Designing a nanobody against a copper-binding protein

The target is a copper-binding protein from Azospira inquinata, or possibly one domain of it: MSPIPIAGQGTVPAESEAPAIPALIRKVDIAKARVMLTHAPVPSLHMSAMTMYFPVKDPAQLQGLKPGMKVQVVFSEREGRVEVAGIRAEE

The starting nanobody, numbered sequentially along its chain, is: QVQLAESGGGLVQAGGSLRLSCAASGRKLKMFYMGWFRQAPGKERDFVAGIGFASGETYYADSVKGRFTITRDNYKNTLYLQMDSLKPEDTAVYYCKGLFYDEEEEDLIIVWGQGTLVTVSS

Predicted complex (target, then binder):
């Protein structure tokens, strides 16, 4: 039986599950599979609030996302790069 | 690209002090975060201290608060960790980590140094 993850609990960097981070979509770049986000701090990666493009792990997650939408984002580190592991619209 | 090089490790008696340095070299990229981690033999790499570039906000693991101080010299592109009141349990390889933005690749890069050994004898 697998342990149940504890949502919202911070972990040391490079650990498995990270909490969802609120963000605002500034731009969506479907062709490059990336999204420009203004996001809240990401404690699990020791990343401050910023506005940047991030590559998206699964480009299908960009479907239906548009500038101005508020989203919840899960960031992760993969092969020395920061990426969006999950992204969903708020509502 | 970007390389991080740690220095300042060594052997010190309990109660003593060391200052670690981490110099960034190679392409000048925008630094968003730099920090120190440590790994004792047979254990996972643990967070020690970090500093955010935009806010200047510092973070410390509970085990080092009040004893360690992280600082940054932006002119020299160097991160420091002042370690005071050292204890045998501080013995570990200390690693520098940086989070950088590469404007040409439009991408965040995580870079680790090679590590510097700190041994605290009782």
């Amino acid at each position: 039986m697998s342990p149940i993850p504890i949502a919202g609990q911070g972990t040391v960097p490079a650990e498995s599950e990270a909490p969802a981070i609120p963000a605002l979509i500034r731009k969506v770049d479907i062709a490059k599979a990336r999204v420009m986000l203004t996001h809240a701090p990401v404690p699990s990666l020791h990343m401050s609030a910023m506005t940047m493009y991030f590559p998206v792990k699964d480009p299908a997650q960009l479907q239906g996302l548009k500038p101005g939408m508020k989203v919840q984002v899960v960031f992760s580190e993969r092969e020395g790069r920061v990426e969006v592991a999950g992204i969903r619209a708020e509502e | 690209q970007v390389q991080l090089a740690e220095s300042g490790g060594g052997l010190v008696q309990a109660g003593g002090s060391l200052r670690l340095s981490c110099a960034a070299s190679g392409r000048k990229l925008k630094m968003f975060y730099m920090g120190w981690f440590r790994q004792a033999p047979g254990k996972e790499r643990d967070f020690v201290a970090g500093i955010g570039f935009a806010s200047g906000e510092t973070y410390y693991a509970d085990s080092v608060k009040g004893r360690f101080t992280i600082t940054r010299d932006n002119y020299k592109n160097t991160l420091y960790l002042q370690m005071d009141s050292l204890k045998p349990e501080d013995t570990a390889v200390y690693y520098c980590k940086g989070l950088f933005y590469d404007e040409e690749e439009e991408d965040l890069i995580i870079v680790w140094g090679q590590g510097t050994l700190v041994t605290v004898s009782s």

All structures and binding effects here are computed, and only experiments could confirm them.

What happens with K97->L/L108->V, two changes in the binder's CDR3 loop? K97 only grazes the target's E77, while L108 rests against the target's F54 and V82. The mutant is expected to be a weaker binder, and it cannot be placed reliably on the target. Losing a positive charge near E77 could matter, as could putting a branched valine at 108.

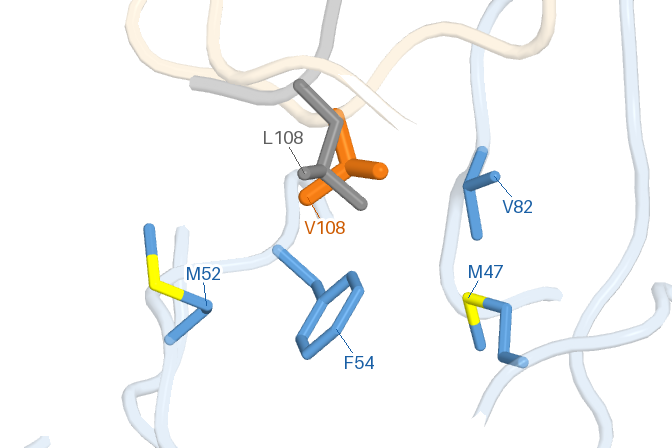
L108->V near target M47, M52, F54 and V82, with the old side chain gray, the new one orange and the target's residues blue. Each close-up shows one of several predicted models, with close polar atoms joined by dashes; the text goes by what most predictions agree on, which may be fewer bonds.

How does Y33->Q/L108->K fare? Y33, in the binder's CDR1, lies against the target's H46, and L108 contacts its F54 and V82. The modelled interaction gets weaker, with no dependable pose. A charged lysine is probably a poor match for those oily target residues, though the lost ring at 33 may contribute.

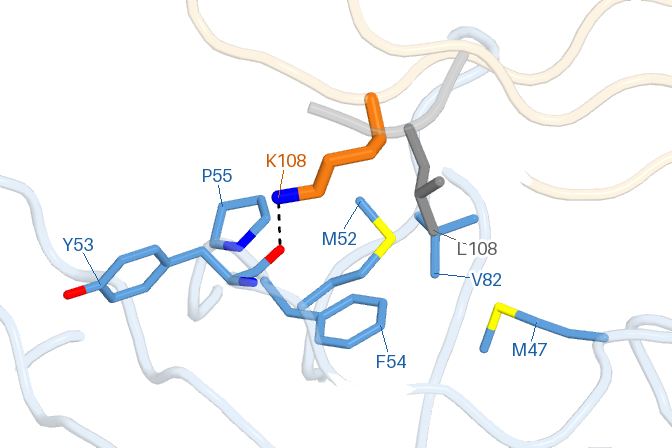
L108->K beside target M52, F54 and V82.

What about I109->L/I110->E, further along CDR3? I109 brushes the target's G80 and R81. I110 sits against target E77, G80 and V82, and shares a backbone hydrogen bond with G80. This pair is inferior by the score, and its placement is uncertain. One plausible cause is repulsion between the new glutamate and E77.

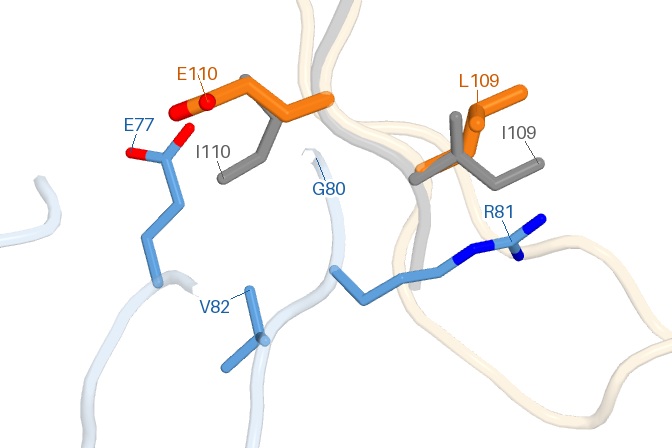
I109->L/I110->E laid onto the earlier pose, with target E77, G80, R81 and V82.

What does D107->N/I110->L do? The binder's D107 forms a salt bridge with the target's R81, and I110 lies against target E77, G80 and V82. A weaker binder is expected, and no clear pose emerges. Asparagine gives up the charge, while leucine moves the side chain's branch away from the backbone. Either could be responsible.

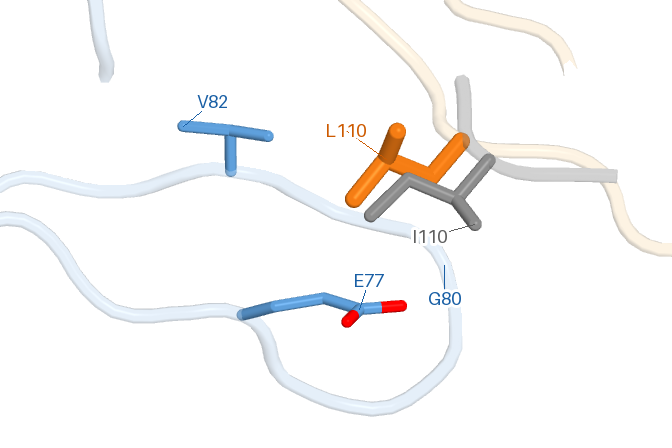
I110->L next to target E77, G80 and V82.

How does the binder respond to F32->Y/Y33->F, which moves a hydroxyl between neighbors in CDR1? F32 leans on the target's M50 and M52, and Y33 on its H46. The score is essentially unchanged, so the starting design stays. Both rings keep their partners in a shifted pose, and the binder's framework residue F37 also reaches H46. Neither hydroxyl appears to matter much.

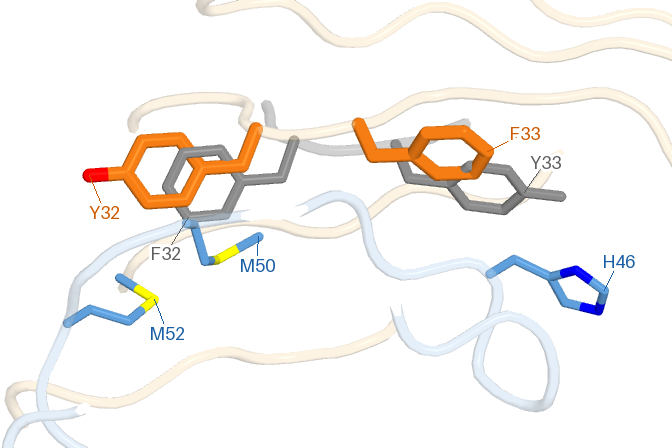
F32->Y/Y33->F with target H46, M50 and M52.

What comes of two smaller side chains, Y33->T/D107->A? These replace the ring against the target's H46 and the acid paired with its R81. The modelled interaction stays about as strong, and the changes are not kept. The pose shifts, with T33 touching H46 and hydrogen bonding to its backbone, while A107 hardly reaches R81. The new hydrogen bond may offset the lost salt bridge, or that bridge may be worth little here.

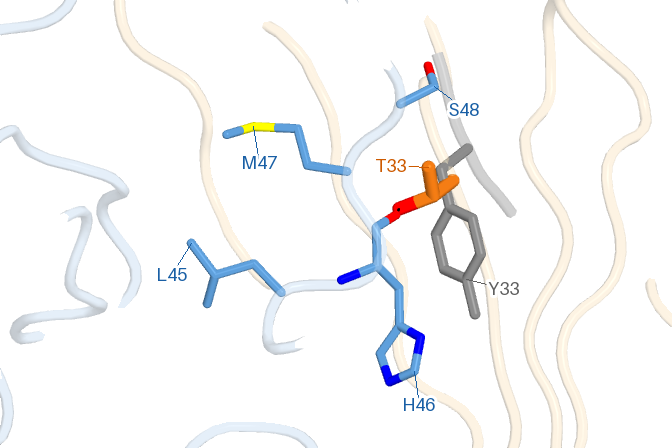
Y33->T beside target L45, H46 and M47.

What is the effect of L108->K/I110->T? Both original side chains touch the target's V82, with L108 also meeting F54 and I110 meeting E77 and G80. The mutant is inferior by the score and has no trustworthy pose. Bringing a charge and a hydroxyl toward the nonpolar V82 is a likely cost.

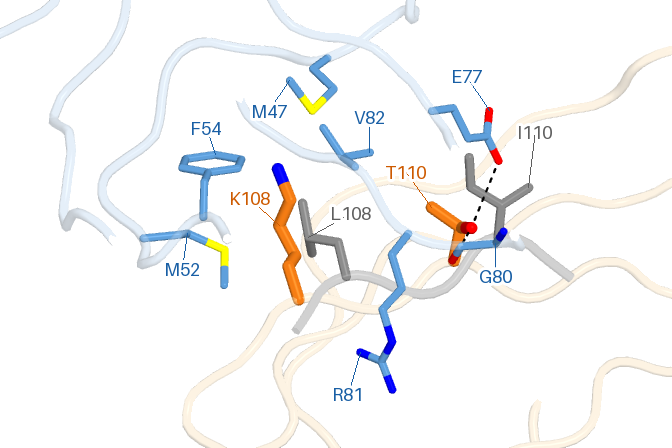
L108->K/I110->T near target F54, E77, G80 and V82.

And what if the changes are nonpolar or aromatic, as in L99->V/L108->Y? L99, in CDR3, contacts the target's M47, and L108 contacts its F54 and V82. The modelled interaction weakens, leaving the binder's position unresolved. Valine may fall short of M47, or tyrosine may be too bulky for the space at 108.

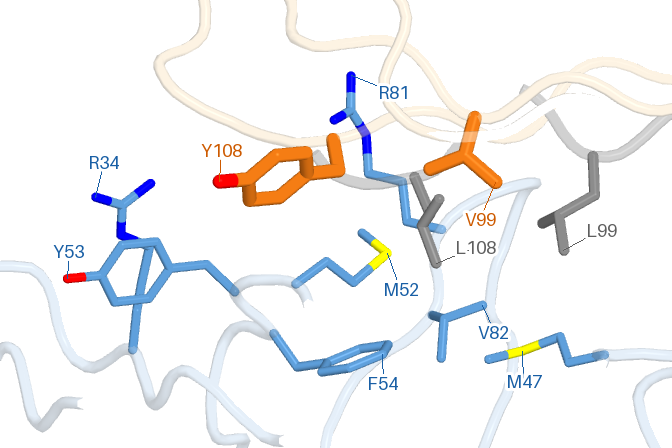
L99->V/L108->Y among target M47, M52, F54 and V82.

How does F32->L/Y33->W compare? It shrinks the side chain on the target's M50 and M52 and enlarges the one on its H46. Predicted binding is about the same, so the starting design remains the best design so far. In a shifted pose, L32 only skims the methionines and W33 stays against H46. The binder's F37 also meets H46, and its K97 hydrogen bonds to the backbone of target L45. These gains may balance the looser fit at 32.

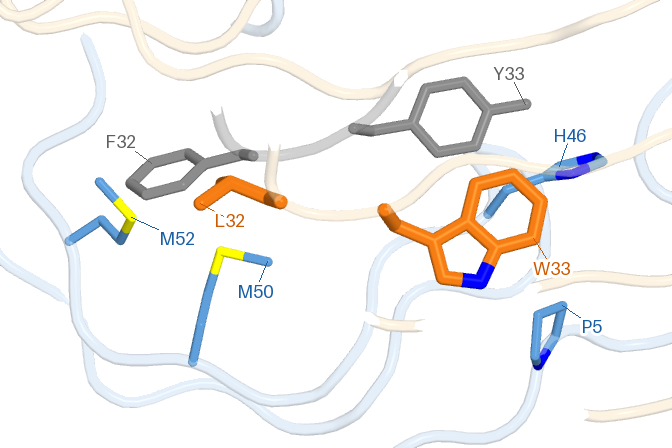
F32->L/Y33->W with target H46, M50 and M52.

What happens with F32->Y/L99->I? Both positions face target methionines, F32 touching M50 and M52, and L99 touching M47. This mutant is expected to bind more weakly, and its pose is unreliable. Since Y32 was tolerated alongside F33, suspicion falls on I99, whose branch next to the backbone may fit M47 less well.

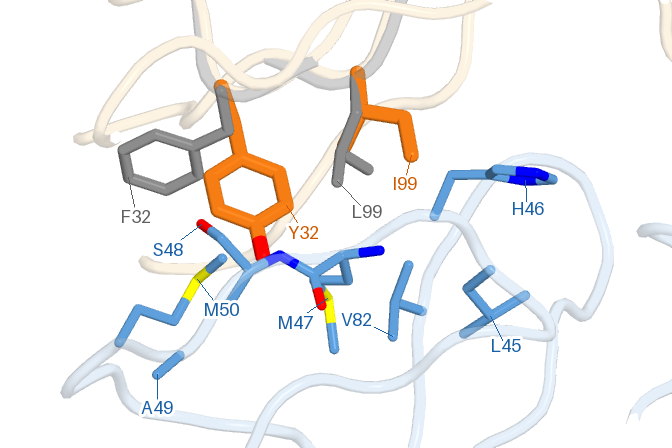
F32->Y/L99->I laid onto the earlier pose, with target M47, M50 and V82.

What about F32->Y/L99->V, with a shorter residue at 99? Again the original residues contact the target's M50, M52 and M47. The result is inferior by the score, with no settled placement. Every replacement of L99 has now come in a losing mutant, which suggests that leucine's shape suits M47, although it has never been changed alone.

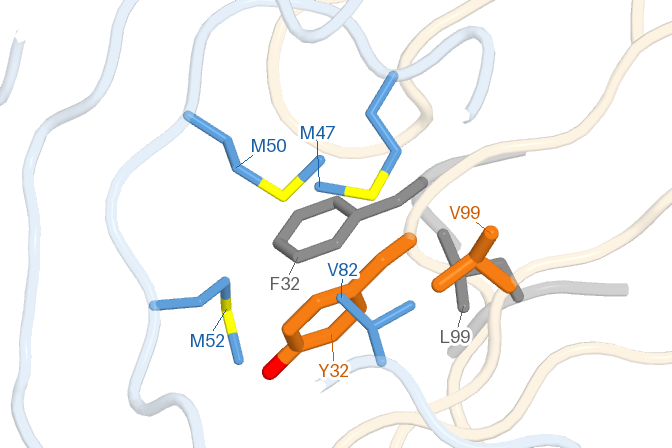
F32->Y/L99->V near target M47, M50 and M52.

How does Y33->F/D107->E do? It removes the hydroxyl from the ring on the target's H46 and lengthens the acid paired with its R81. The modelled interaction gets stronger, and this becomes the best design so far. The pose shifts, but F33 still meets H46 and E107 keeps the salt bridge. Glutamate's extra reach may let the loop sit more comfortably, though the contacts show no obvious gain and the credit belongs to the pair.

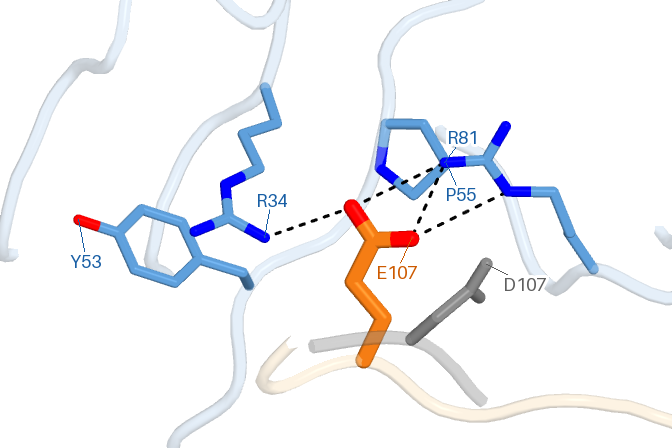
D107->E with target R34, Y53, P55 and R81.

Building on that design, what does F33->I/I109->W do? F33 lies against the target's H46, and I109 only just reaches its G80. The mutant is expected to be a much weaker binder, and it cannot be positioned with confidence. Isoleucine may suit H46 less well than a ring, although threonine was tolerated there, or the large tryptophan may disturb CDR3.

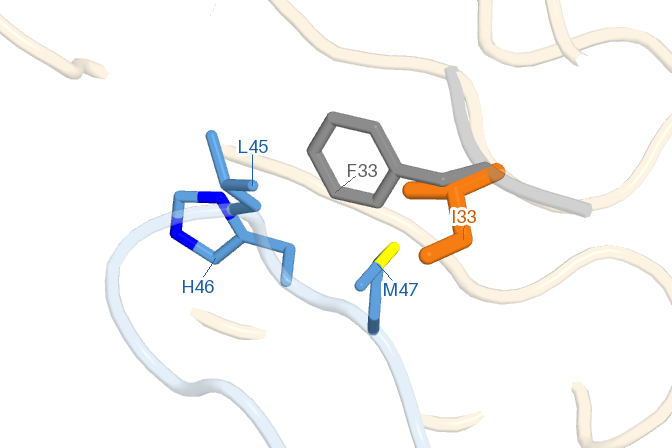
F33->I laid onto the earlier pose, beside target L45, H46 and M47.

What follows from E106->Q/L108->A? In the best design so far, E106 makes a salt bridge with the target's R34, and L108 touches its F54. This mutant is far superior by the score, and both changes are carried forward. The pose shifts so that Q106 lies against target Y53 and forms a backbone-to-backbone hydrogen bond with it, while A108 nestles against M52 and V82. The binder's E107 now pairs with both R34 and R81, its Y59 reaches H46, and its Y101 reaches M50. A small residue at 108 may let the loop draw closer to the target's strand, which valine, lysine and tyrosine perhaps could not, but neither change is tested alone.

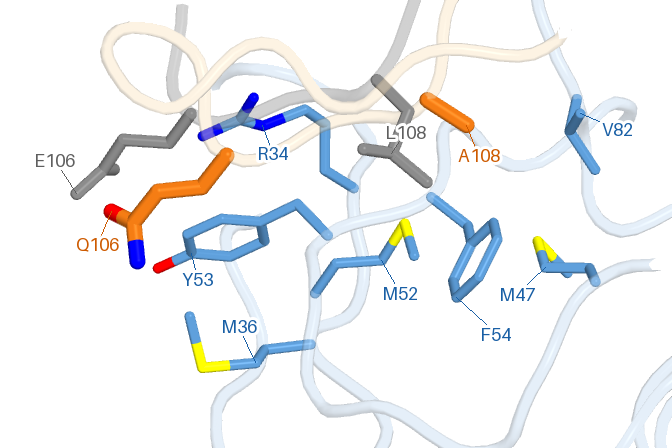
E106->Q/L108->A with target R34, M52, Y53, F54 and V82.

How does this new design take F33->Q/I110->T? F33 contacts the target's H46, while I110 contacts its E77, G80 and V82. The modelled interaction becomes much weaker, and no convincing pose is found. Both changes put polar groups where nonpolar surface made contact, and both appeared in earlier losing mutants, so the blame cannot be divided.

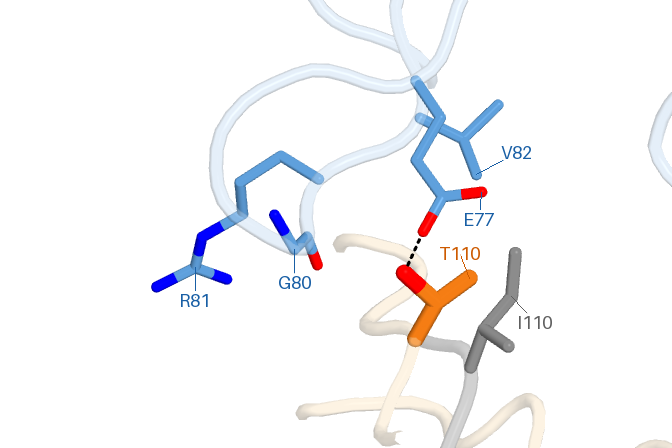
I110->T near target E77, G80, R81 and V82.

What is the result of E107->L/I110->Q? E107 bridges the target's R34 and R81 and rests on its Y53, and I110 sits by target E77, G80 and V82. A far weaker binder is expected, and it adopts a different pose. L107 touches R81 but cannot form salt bridges. Q110 keeps the G80 backbone bond and the V82 contact, and hydrogen bonds to the backbone of target L45. That addition apparently cannot make up for the lost charge pairing and altered fit.

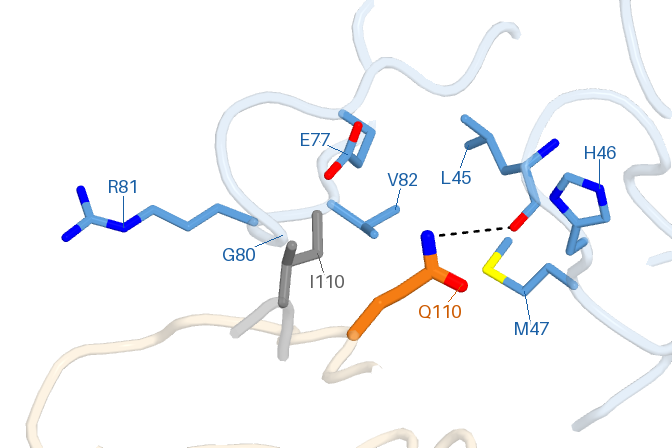
I110->Q with target L45, E77, G80 and V82.

What about trimming two nonpolar residues with F32->L/I110->V? F32 now touches the target's M47, M50 and M52, and I110 its E77, G80 and V82. The mutant is superior by the score and is kept. L32 retains only M50, and V110 holds on to E77, G80 and the backbone bond but leaves V82. The binder's Y101 also loses M50. These thinner contacts do not explain the gain, though valine does preserve isoleucine's nonpolar character and branching next to the backbone.

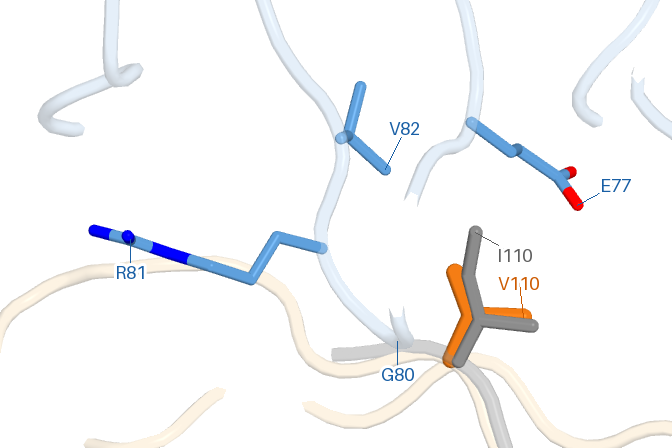
I110->V beside target E77, G80, R81 and V82.

The best design overall carries F32->L/Y33->F/E106->Q/D107->E/L108->A/I110->V. It is expected to be a much stronger binder than the start, and its interface is predicted with confidence. Its sequence is: QVQLAESGGGLVQAGGSLRLSCAASGRKLKMLFMGWFRQAPGKERDFVAGIGFASGETYYADSVKGRFTITRDNYKNTLYLQMDSLKPEDTAVYYCKGLFYDEEEQEAIVVWGQGTLVTVSS

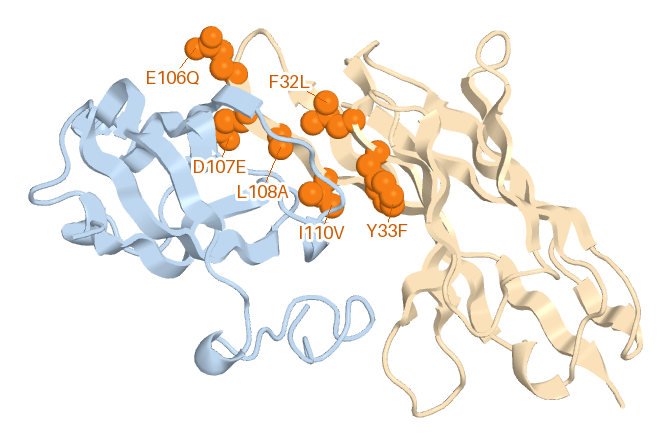
The final complex, with the target pale blue, the binder pale orange and the changed side chains as orange spheres.

For this target, the predictions favor a binder that surrounds the loop residue H46 with aromatic rings, here F33, F47 and Y59. Position 33 also tolerates tyrosine, tryptophan and threonine, while glutamine and isoleucine appear only in losing mutants. The target's methionines take nonpolar partners, with L32 on M50, L99 on M47 and Y101 on M52.

CDR3 carries the rest. The favored loop makes backbone-mediated hydrogen bonds from E105 to target R34, Q106 to Y53 and V110 to G80. It supplies complementary charges too, with E107 between target R34 and R81, and K97 against E77. It has a small alanine at 108 against V82, and at 110 a nonpolar residue branched next to the backbone, valine or isoleucine.

The predictions argue against lysine, tyrosine or valine at 108, polar residues or leucine at 110, valine or isoleucine at 99, and giving up the acid at 107 once it pairs with both arginines. Because the changes all came in pairs, each of these preferences is an inference.